# Nanobody mutations against a dihydrodipicolinate synthase family protein

Target, a dihydrodipicolinate synthase family protein from Chloroflexota, possibly a single domain: MVIQDVEFAQVPPAMVAELASECAEIVACKMETPPTAPRIAATFDAVQGNIEVLGGGGATFLMEELGRGSTGTMPFSSTPVEFAQVFKLYRSGETDAAVEHFNERIAPLCHLVSQSPAIAVEFHKQILVKRDLIASSSVRQPAAQIDSHTQRDIDKLLERVIV

Starting nanobody: QVQLQESGGGLVQAGGSLRLSCKASGIIFRLYLMTWYRQAPGKERELVALIYNERNKATVDSVKGRFTISRDNVQNTVYLEMNNLKPEDTAVYYCNADDPFRGLEYWGQGTQVTVSS

The two are predicted to dock like this:
């Protein structure tokens, strides 16, 4: 089981630690109440290694969360390669290279997808098509209407940072 | 069967250059994150460089400016160009192929690089 802490249904760090100590089936928590970096730090200290502490918030603060004891975030399913690169660099002790890679390859994606869930869904579908993981016909029914400026932003990111 | 075959290692004097190759078979090569690792005697294996494509790659600080990683998706081969070699670069160099979508990882047998003073 994974405890999920969200702004509209919060699970404070002390409660996470208490639940984890009382229930062996709880193996992780996902801490999404903003600001997430201090929340992860408080939860990491509270659980004392009993469970894994995961980040949230669409990976925007991944590097701050890793520095505070997060073991990762649940990344976009369309970009696991970019997250794997950051994690490999980080775990090898190459913190500066990991931050540089994150800022170049992940952070621009976080900016675009933070605008709305509909834009995020459409963008991830287009990444999967670009990477030949699904057929283009399956994404011609977008979850929401996106304007031409947003589509140009998506196209720029697909060409510059995903390809 | 997945196979990763490293080649191009050998003995070289300090300041010299080598080009390592790793040819892959049995995978959809373009979908794999390719990484070079190295392991010196008595030390833990360490990351050297990684590449997904030519615009999405990184090299560790200790070899930055001296080593360049590249790949050829037609020949299913990843390269490590090593310049201005130093005795501390002496190690067995390993090729790694990683599919983070499926959690699959494969290793080559390694190629020895020896840098003499």

The site comprises a helical face running from target Pro80 to Ser92, nearby His101 and Arg105, the Lys130 to Leu133 segment and the C-terminal Val163. Both chains are numbered sequentially, without antibody numbering. No binder here has been made or assayed; all structures and binding effects are predictions. Each variant is built on and compared with the incumbent, the best design so far.

## F101Y

Binder Phe101, in CDR3, rests against target Pro80, Val81 and Leu133. F101Y appears favorable to predicted binding and gives the new incumbent. Tyr101 keeps those contacts and adds hydrogen bonds to target Arg131 and the Ser78 backbone. The hydroxyl probably suits the polar rim of this nonpolar patch.

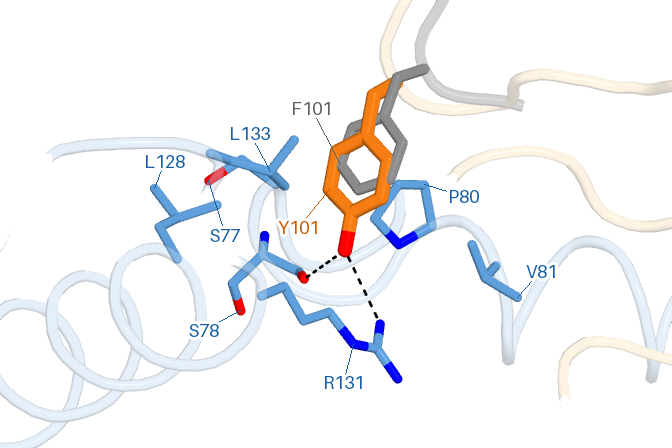
F101Y near target Ser78, Pro80, Val81, Arg131 and Leu133, with the old side chain gray, the new one orange and target residues blue. Throughout, dashed lines are the polar contacts of just the one model drawn; the discussion ignores those that don't recur across predictions.

## L31Y, N53L and Y101E

Binder Leu31 (CDR1) touches target Leu133, Asn53 (CDR2) hydrogen-bonds to the Val163 backbone, and Tyr101 spans the Pro80 patch. Predicted binding is about the same with these mutations, so the incumbent stays. Glu101 retains only Pro80, while Tyr31 gains a hydrogen bond to the target Arg131 backbone and Leu53 lies against that arginine. Gains and losses may cancel.

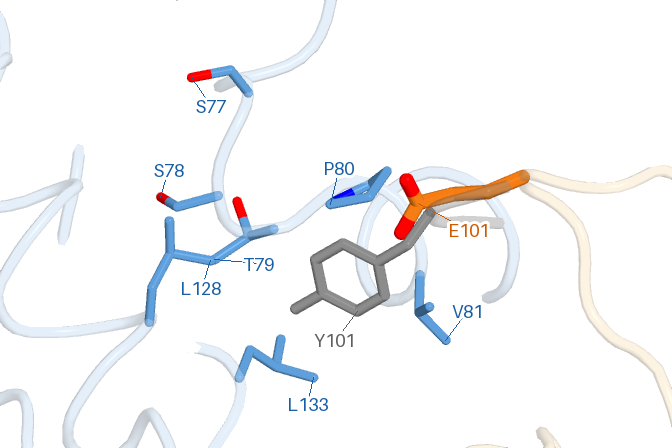
Y101E beside target Ser78, Pro80, Val81 and Leu133.

## L31N and Y32I

In CDR1, Leu31 contacts target Leu133, and Tyr32 has no persistent partner. With L31N and Y32I, the binder is expected to bind more tightly, and both carry forward. Asn31 trades the nonpolar contact for a hydrogen bond to the target Arg131 backbone, while Ile32 also lacks a partner. Framework Leu47 shifts from target Lys88 to Leu89 and Ser92. The new bond may help, but neither mutation is examined alone.

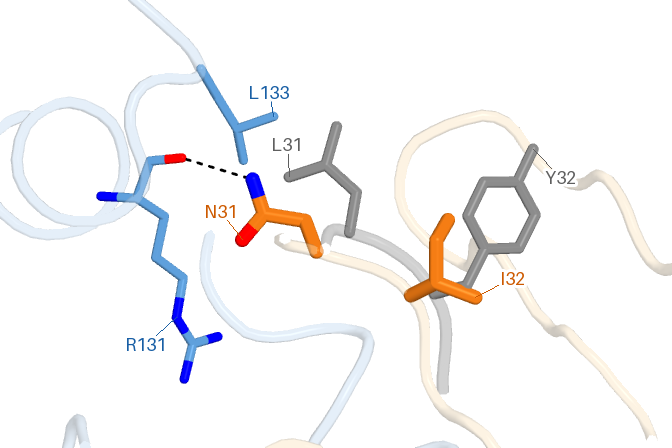
L31N and Y32I with target Arg131 and Leu133.

## Y52S and P100R

Binder Tyr52 (CDR2) touches target Val81 and hydrogen-bonds to Arg131, while Pro100 (CDR3) meets Pro80 and Val81. The mutations yield a binder predicted to grip less firmly, and are dropped. Ser52 hydrogen-bonds to target Gln85, and Arg100 touches Pro80 and Ala84. Both positions lose Val81, suggesting that these polar side chains cover the nonpolar surface poorly.

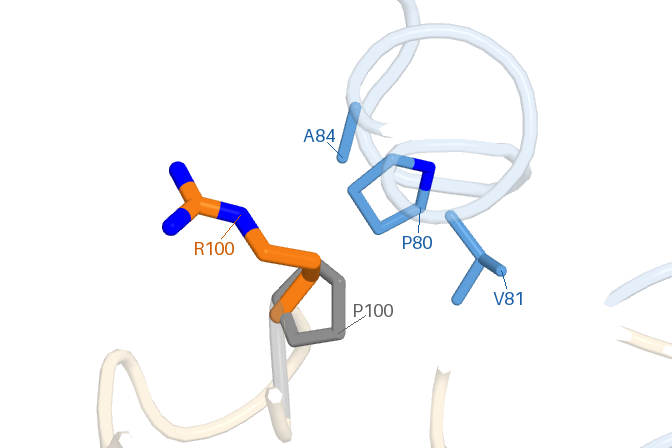
P100R near target Pro80, Val81 and Ala84.

## N31Y and D98R

Binder Asn31 bonds to the target Arg131 backbone, and Asp98 (CDR3) forms a salt bridge with Lys88. Predicted affinity after N31Y and D98R is greatly reduced, leaving the incumbent in place. The nanobody adopts a different pose, with Arg98 pairing with target Glu18 and Glu22, and Tyr31 only grazing Met15. Charge reversal opposite Lys88 is a plausible cause, since the earlier variant containing Tyr31 held its ground.

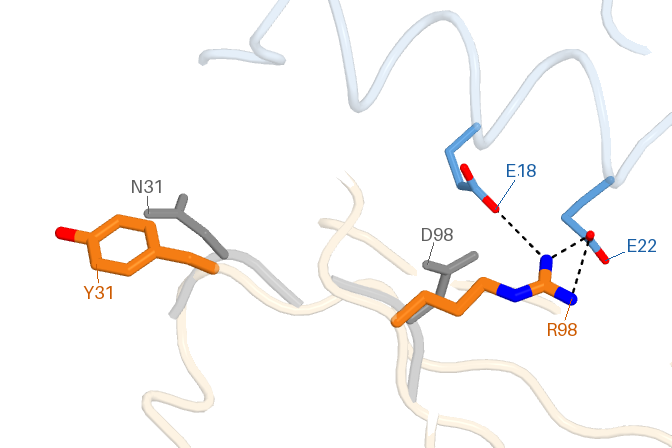
D98R and N31Y with target Glu18 and Glu22, the old binder laid onto the new pose.

## D98W

Here the only residue replaced is binder Asp98, the salt-bridge partner of target Lys88. The variant's computed binding is far worse, and it is discarded. Trp98 lies against target Ala84, while binder Leu50 loses Leu89 and Tyr101 loses Val81. A bulky neutral ring cannot replace the charge pair and may also displace its neighbors.

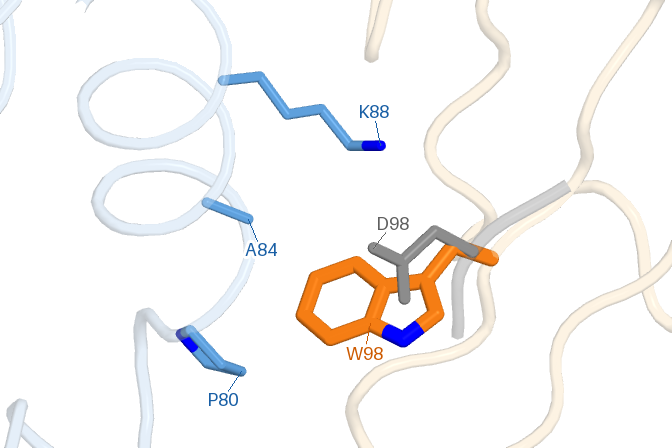
D98W with target Pro80, Ala84 and Lys88.

## N53S, R55K and A58V

In CDR2, Asn53 and Arg55 contact target Val163 and hydrogen-bond to the backbones of Val163 and Glu159, respectively; Ala58 just brushes Leu89. Together the mutations appear favorable to predicted binding, and this variant becomes the incumbent.

Val58 reaches target Leu89 and His101. Lys55 stays against Val163 and bonds through its backbone to Arg105. Ser53 has little contact, but binder Asn56 takes over the bond to the Val163 backbone, and Tyr52 now touches that valine too. Better filling at position 58 and a resettled loop may both contribute.

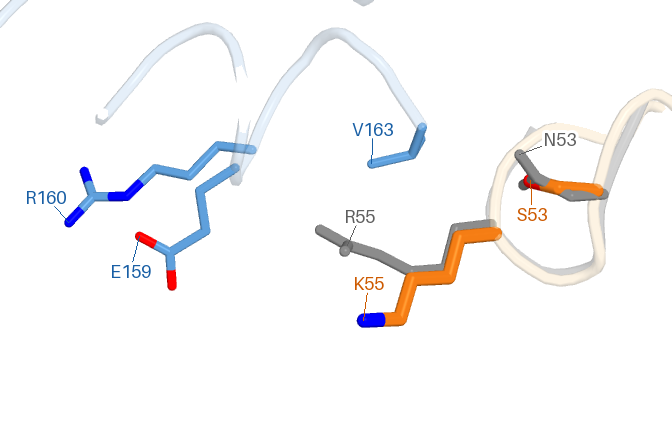
R55K and N53S near target Glu159, Arg160 and Val163.

## Y52F

Binder Tyr52 lies against target Val81, Arg131 and Val163 and hydrogen-bonds to Arg131. With Y52F, modelled binding is essentially unchanged, and the incumbent keeps its tyrosine. Phe52 loses the hydrogen bond but touches the same residues, so the ring seems to matter more than the hydroxyl.

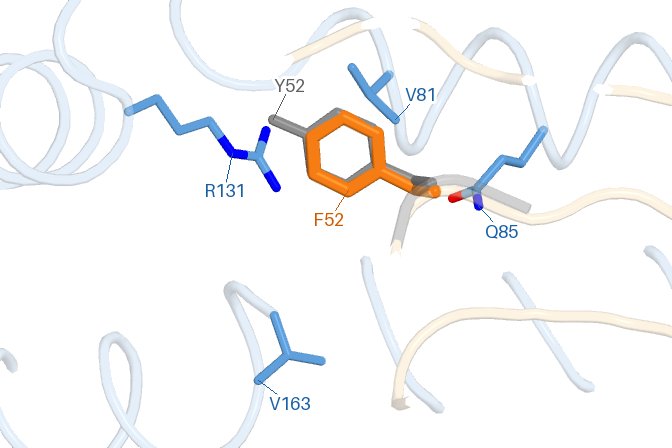
Y52F among target Val81, Gln85, Arg131 and Val163.

## Y101I

Binder Tyr101 covers target Pro80, Val81 and Leu133 and bonds to Ser78 and Arg131. With Y101I, the binder is expected to bind less tightly, so tyrosine remains. Ile101 retains only Pro80 and Leu133, and binder Asn31 and Tyr52 also lose their bonds to Arg131. Hydrophobicity alone appears insufficient, and the tyrosine may help position that arginine for its other partners.

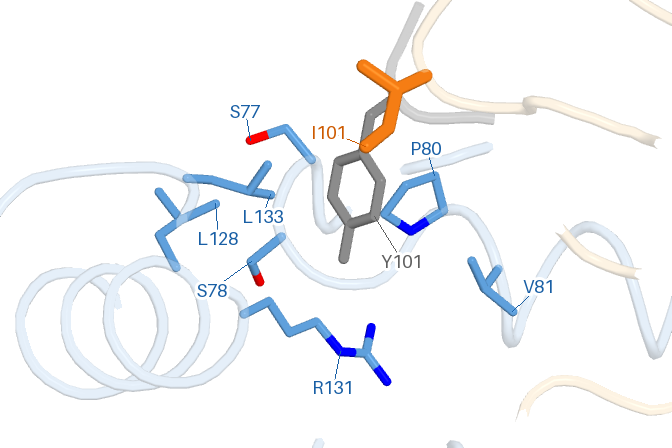
Y101I with target Ser78, Pro80, Val81, Arg131 and Leu133.

## P100W

Binder Pro100 sits against target Pro80, Val81 and Ala84. P100W yields a weaker predicted grip and is not retained. Trp100 misses Val81, and binder Tyr52 loses its Arg131 bond and Val163 contact. The compact proline probably fits the helix surface better and may also restrain CDR3.

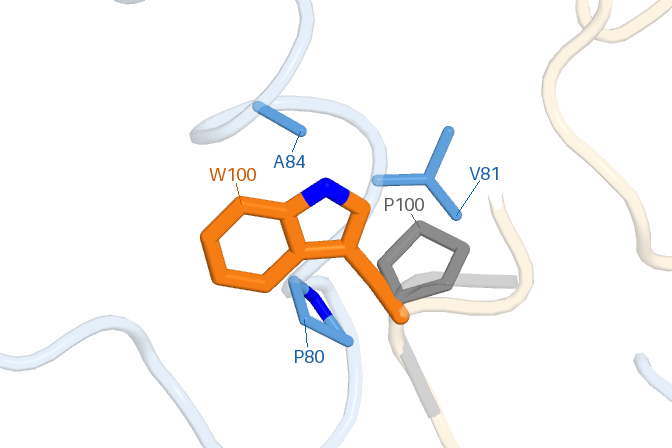
P100W against target Pro80, Val81 and Ala84.

## P100W and Y101E

Binder Pro100 and Tyr101 jointly cover target Pro80 and Val81, with the tyrosine bonding to Ser78 and Arg131. Predicted affinity after the double mutation is sharply reduced, and the incumbent stands. Trp100 touches Pro80 and Val81, but Glu101 merely skims Leu133, and binder Asn31 and Tyr52 lose their Arg131 bonds. The drop exceeds that for P100W alone, suggesting that Glu101 has a cost that accompanying mutations may have masked earlier.

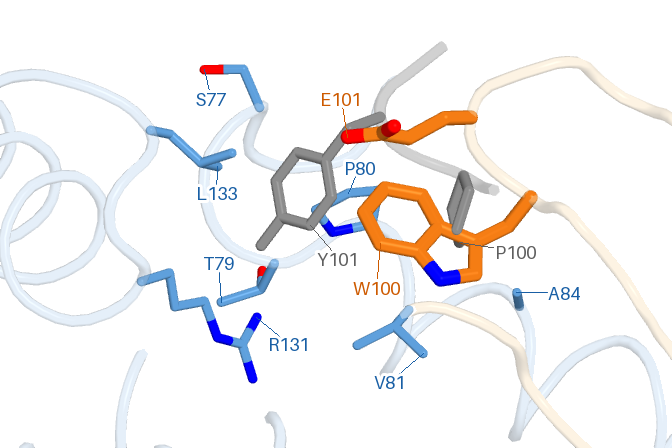
Y101E and P100W near target Pro80, Val81, Ala84, Arg131 and Leu133.

## L50D and Y52N

In CDR2, Leu50 lies along target Gln85, Lys88 and Leu89, and Tyr52 spans Val81, Arg131 and Val163. Computed binding for this variant is far worse, and neither mutation is kept. Asp50 hydrogen-bonds to target Gln85 and Asn52 to Glu82, but these positions lose Lys88, Leu89, Arg131 and Val163. The new bonds probably cannot repay the lost packing and the cost of stripping water from polar groups.

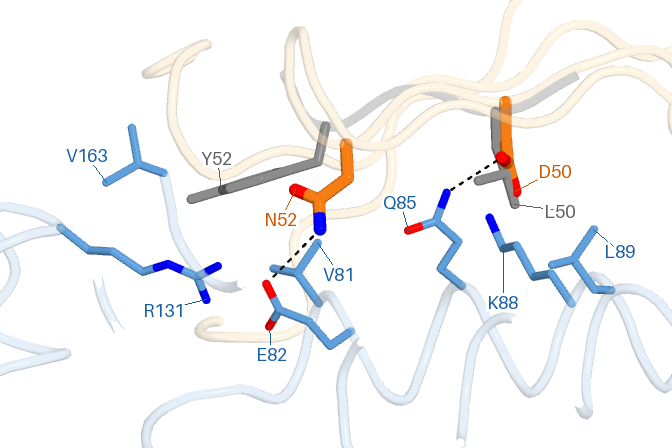
Y52N and L50D with target Val81, Glu82, Gln85, Lys88, Leu89, Arg131 and Val163.

## D98W with the revised CDR2

Binder Asp98 still pairs with target Lys88 in the incumbent carrying Ser53, Lys55 and Val58. In this setting D98W appears unfavorable to predicted binding, though less severely than before, and is set aside. Trp98 again settles on target Ala84, which binder Pro100 no longer touches. Framework Tyr37 gains a hydrogen bond to Lys88, apparently an incomplete substitute for the salt bridge.

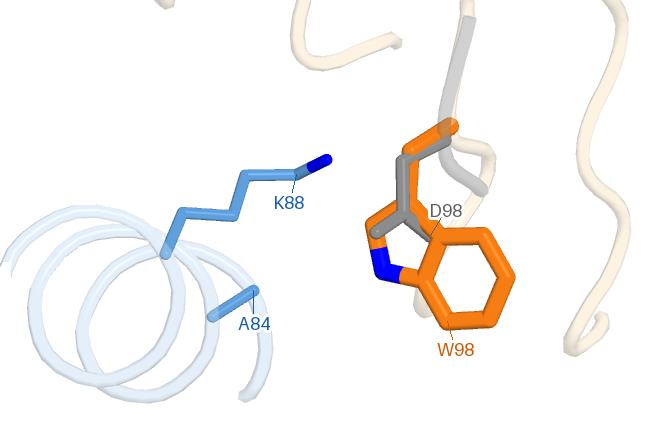
D98W beside target Ala84 and Lys88.

## L50Q, S53Q and N96G

Binder Leu50 contacts target Gln85, Lys88 and Leu89, Ser53 grazes Val163, and Asn96 (CDR3) hydrogen-bonds to Lys88. Modelled binding is looser with these mutations, so the incumbent is unchanged. Gln53 reaches Val163, but Gln50 keeps only Gln85 and Gly96 has no lasting contact. Binder Glu105 also loses its salt bridge to Lys88. Erosion of the contacts around that lysine is a likely explanation.

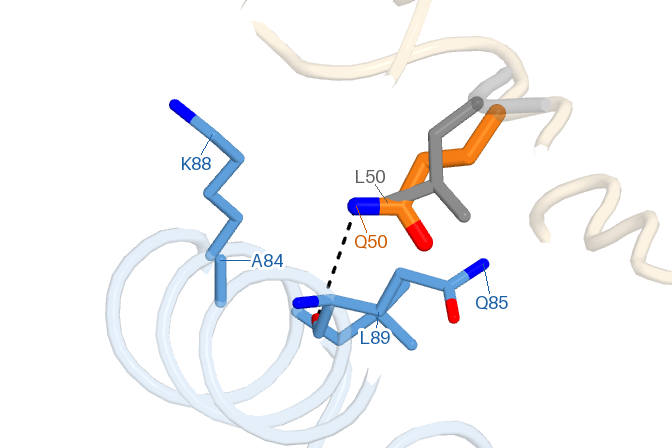
L50Q with target Ala84, Gln85, Lys88 and Leu89.

## T35S, Y52Q and Y101W

Binder Thr35 (CDR1) lightly touches target Lys88, while Tyr52 and Tyr101 both contact Val81 and bond to Arg131. With these mutations, the binder is expected to bind much less tightly, and they are dropped. Ser35 changes little. Gln52 bonds to target Glu82 but loses Arg131 and Val163, and Trp101 extends to Leu128 but lacks the tyrosine's hydrogen bonds. Either loss could contribute, although every variant without an aromatic ring at position 52 fares poorly.

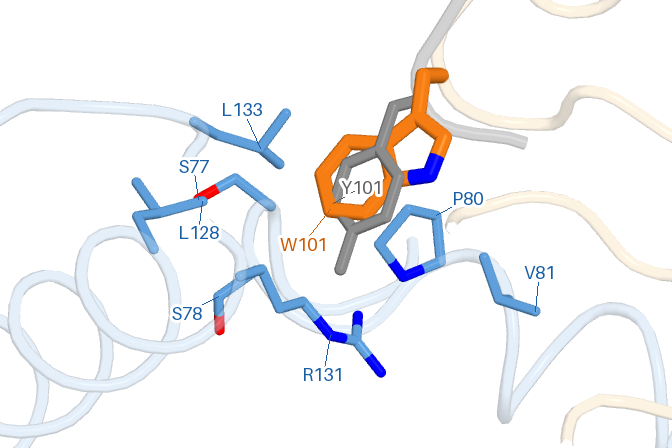
Y101W amid target Ser78, Pro80, Val81, Leu128, Arg131 and Leu133.

## Final design

The best design overall carries L31N, Y32I, N53S, R55K, A58V and F101Y. Its predicted binding is far better than that of the starting nanobody, and its interface is modelled with confidence.

Final sequence: QVQLQESGGGLVQAGGSLRLSCKASGIIFRNILMTWYRQAPGKERELVALIYSEKNKVTVDSVKGRFTISRDNVQNTVYLEMNNLKPEDTAVYYCNADDPYRGLEYWGQGTQVTVSS

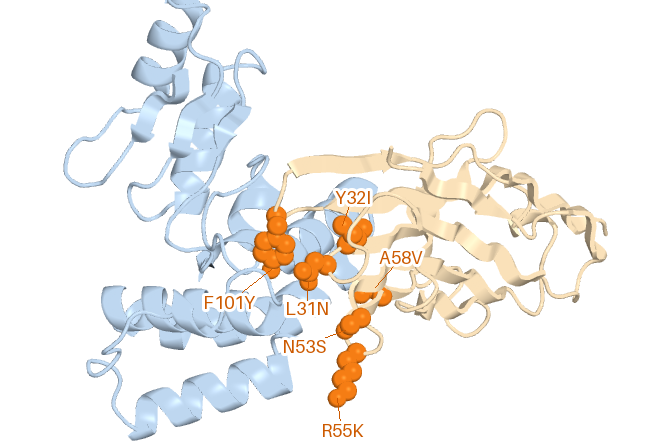
The final complex, with the target pale blue, the binder pale orange and side chains that differ from the start as orange spheres.

## What the target wants from a binder

Around target Lys88, the predictions favor acidic and polar partners: binder Asp98, supported by Glu105 and Asn96. Along the same helix they favor nonpolar side chains, with Leu33, Leu47, Leu50 and Val58 covering the stretch from Ala84 to Leu89.

At the target Pro80 and Val81 patch, they favor a compact proline at binder position 100 and tyrosine at 101, whose hydroxyl appears useful. Position 52 seems to need an aromatic ring, either tyrosine or phenylalanine. At the edges, binder Arg30 pairs with target Asp132, and Asn31 and Asn56 bond to the backbones of Arg131 and Val163, although their separate contributions are unresolved.

The predictions argue against losing the negative charge at binder position 98, adding bulk at 100, or shortening the side chain at 101. They also disfavor polar replacements for Leu50 or the ring at 52, though these occur only in combination with other mutations, and even a new hydrogen bond does not rescue them.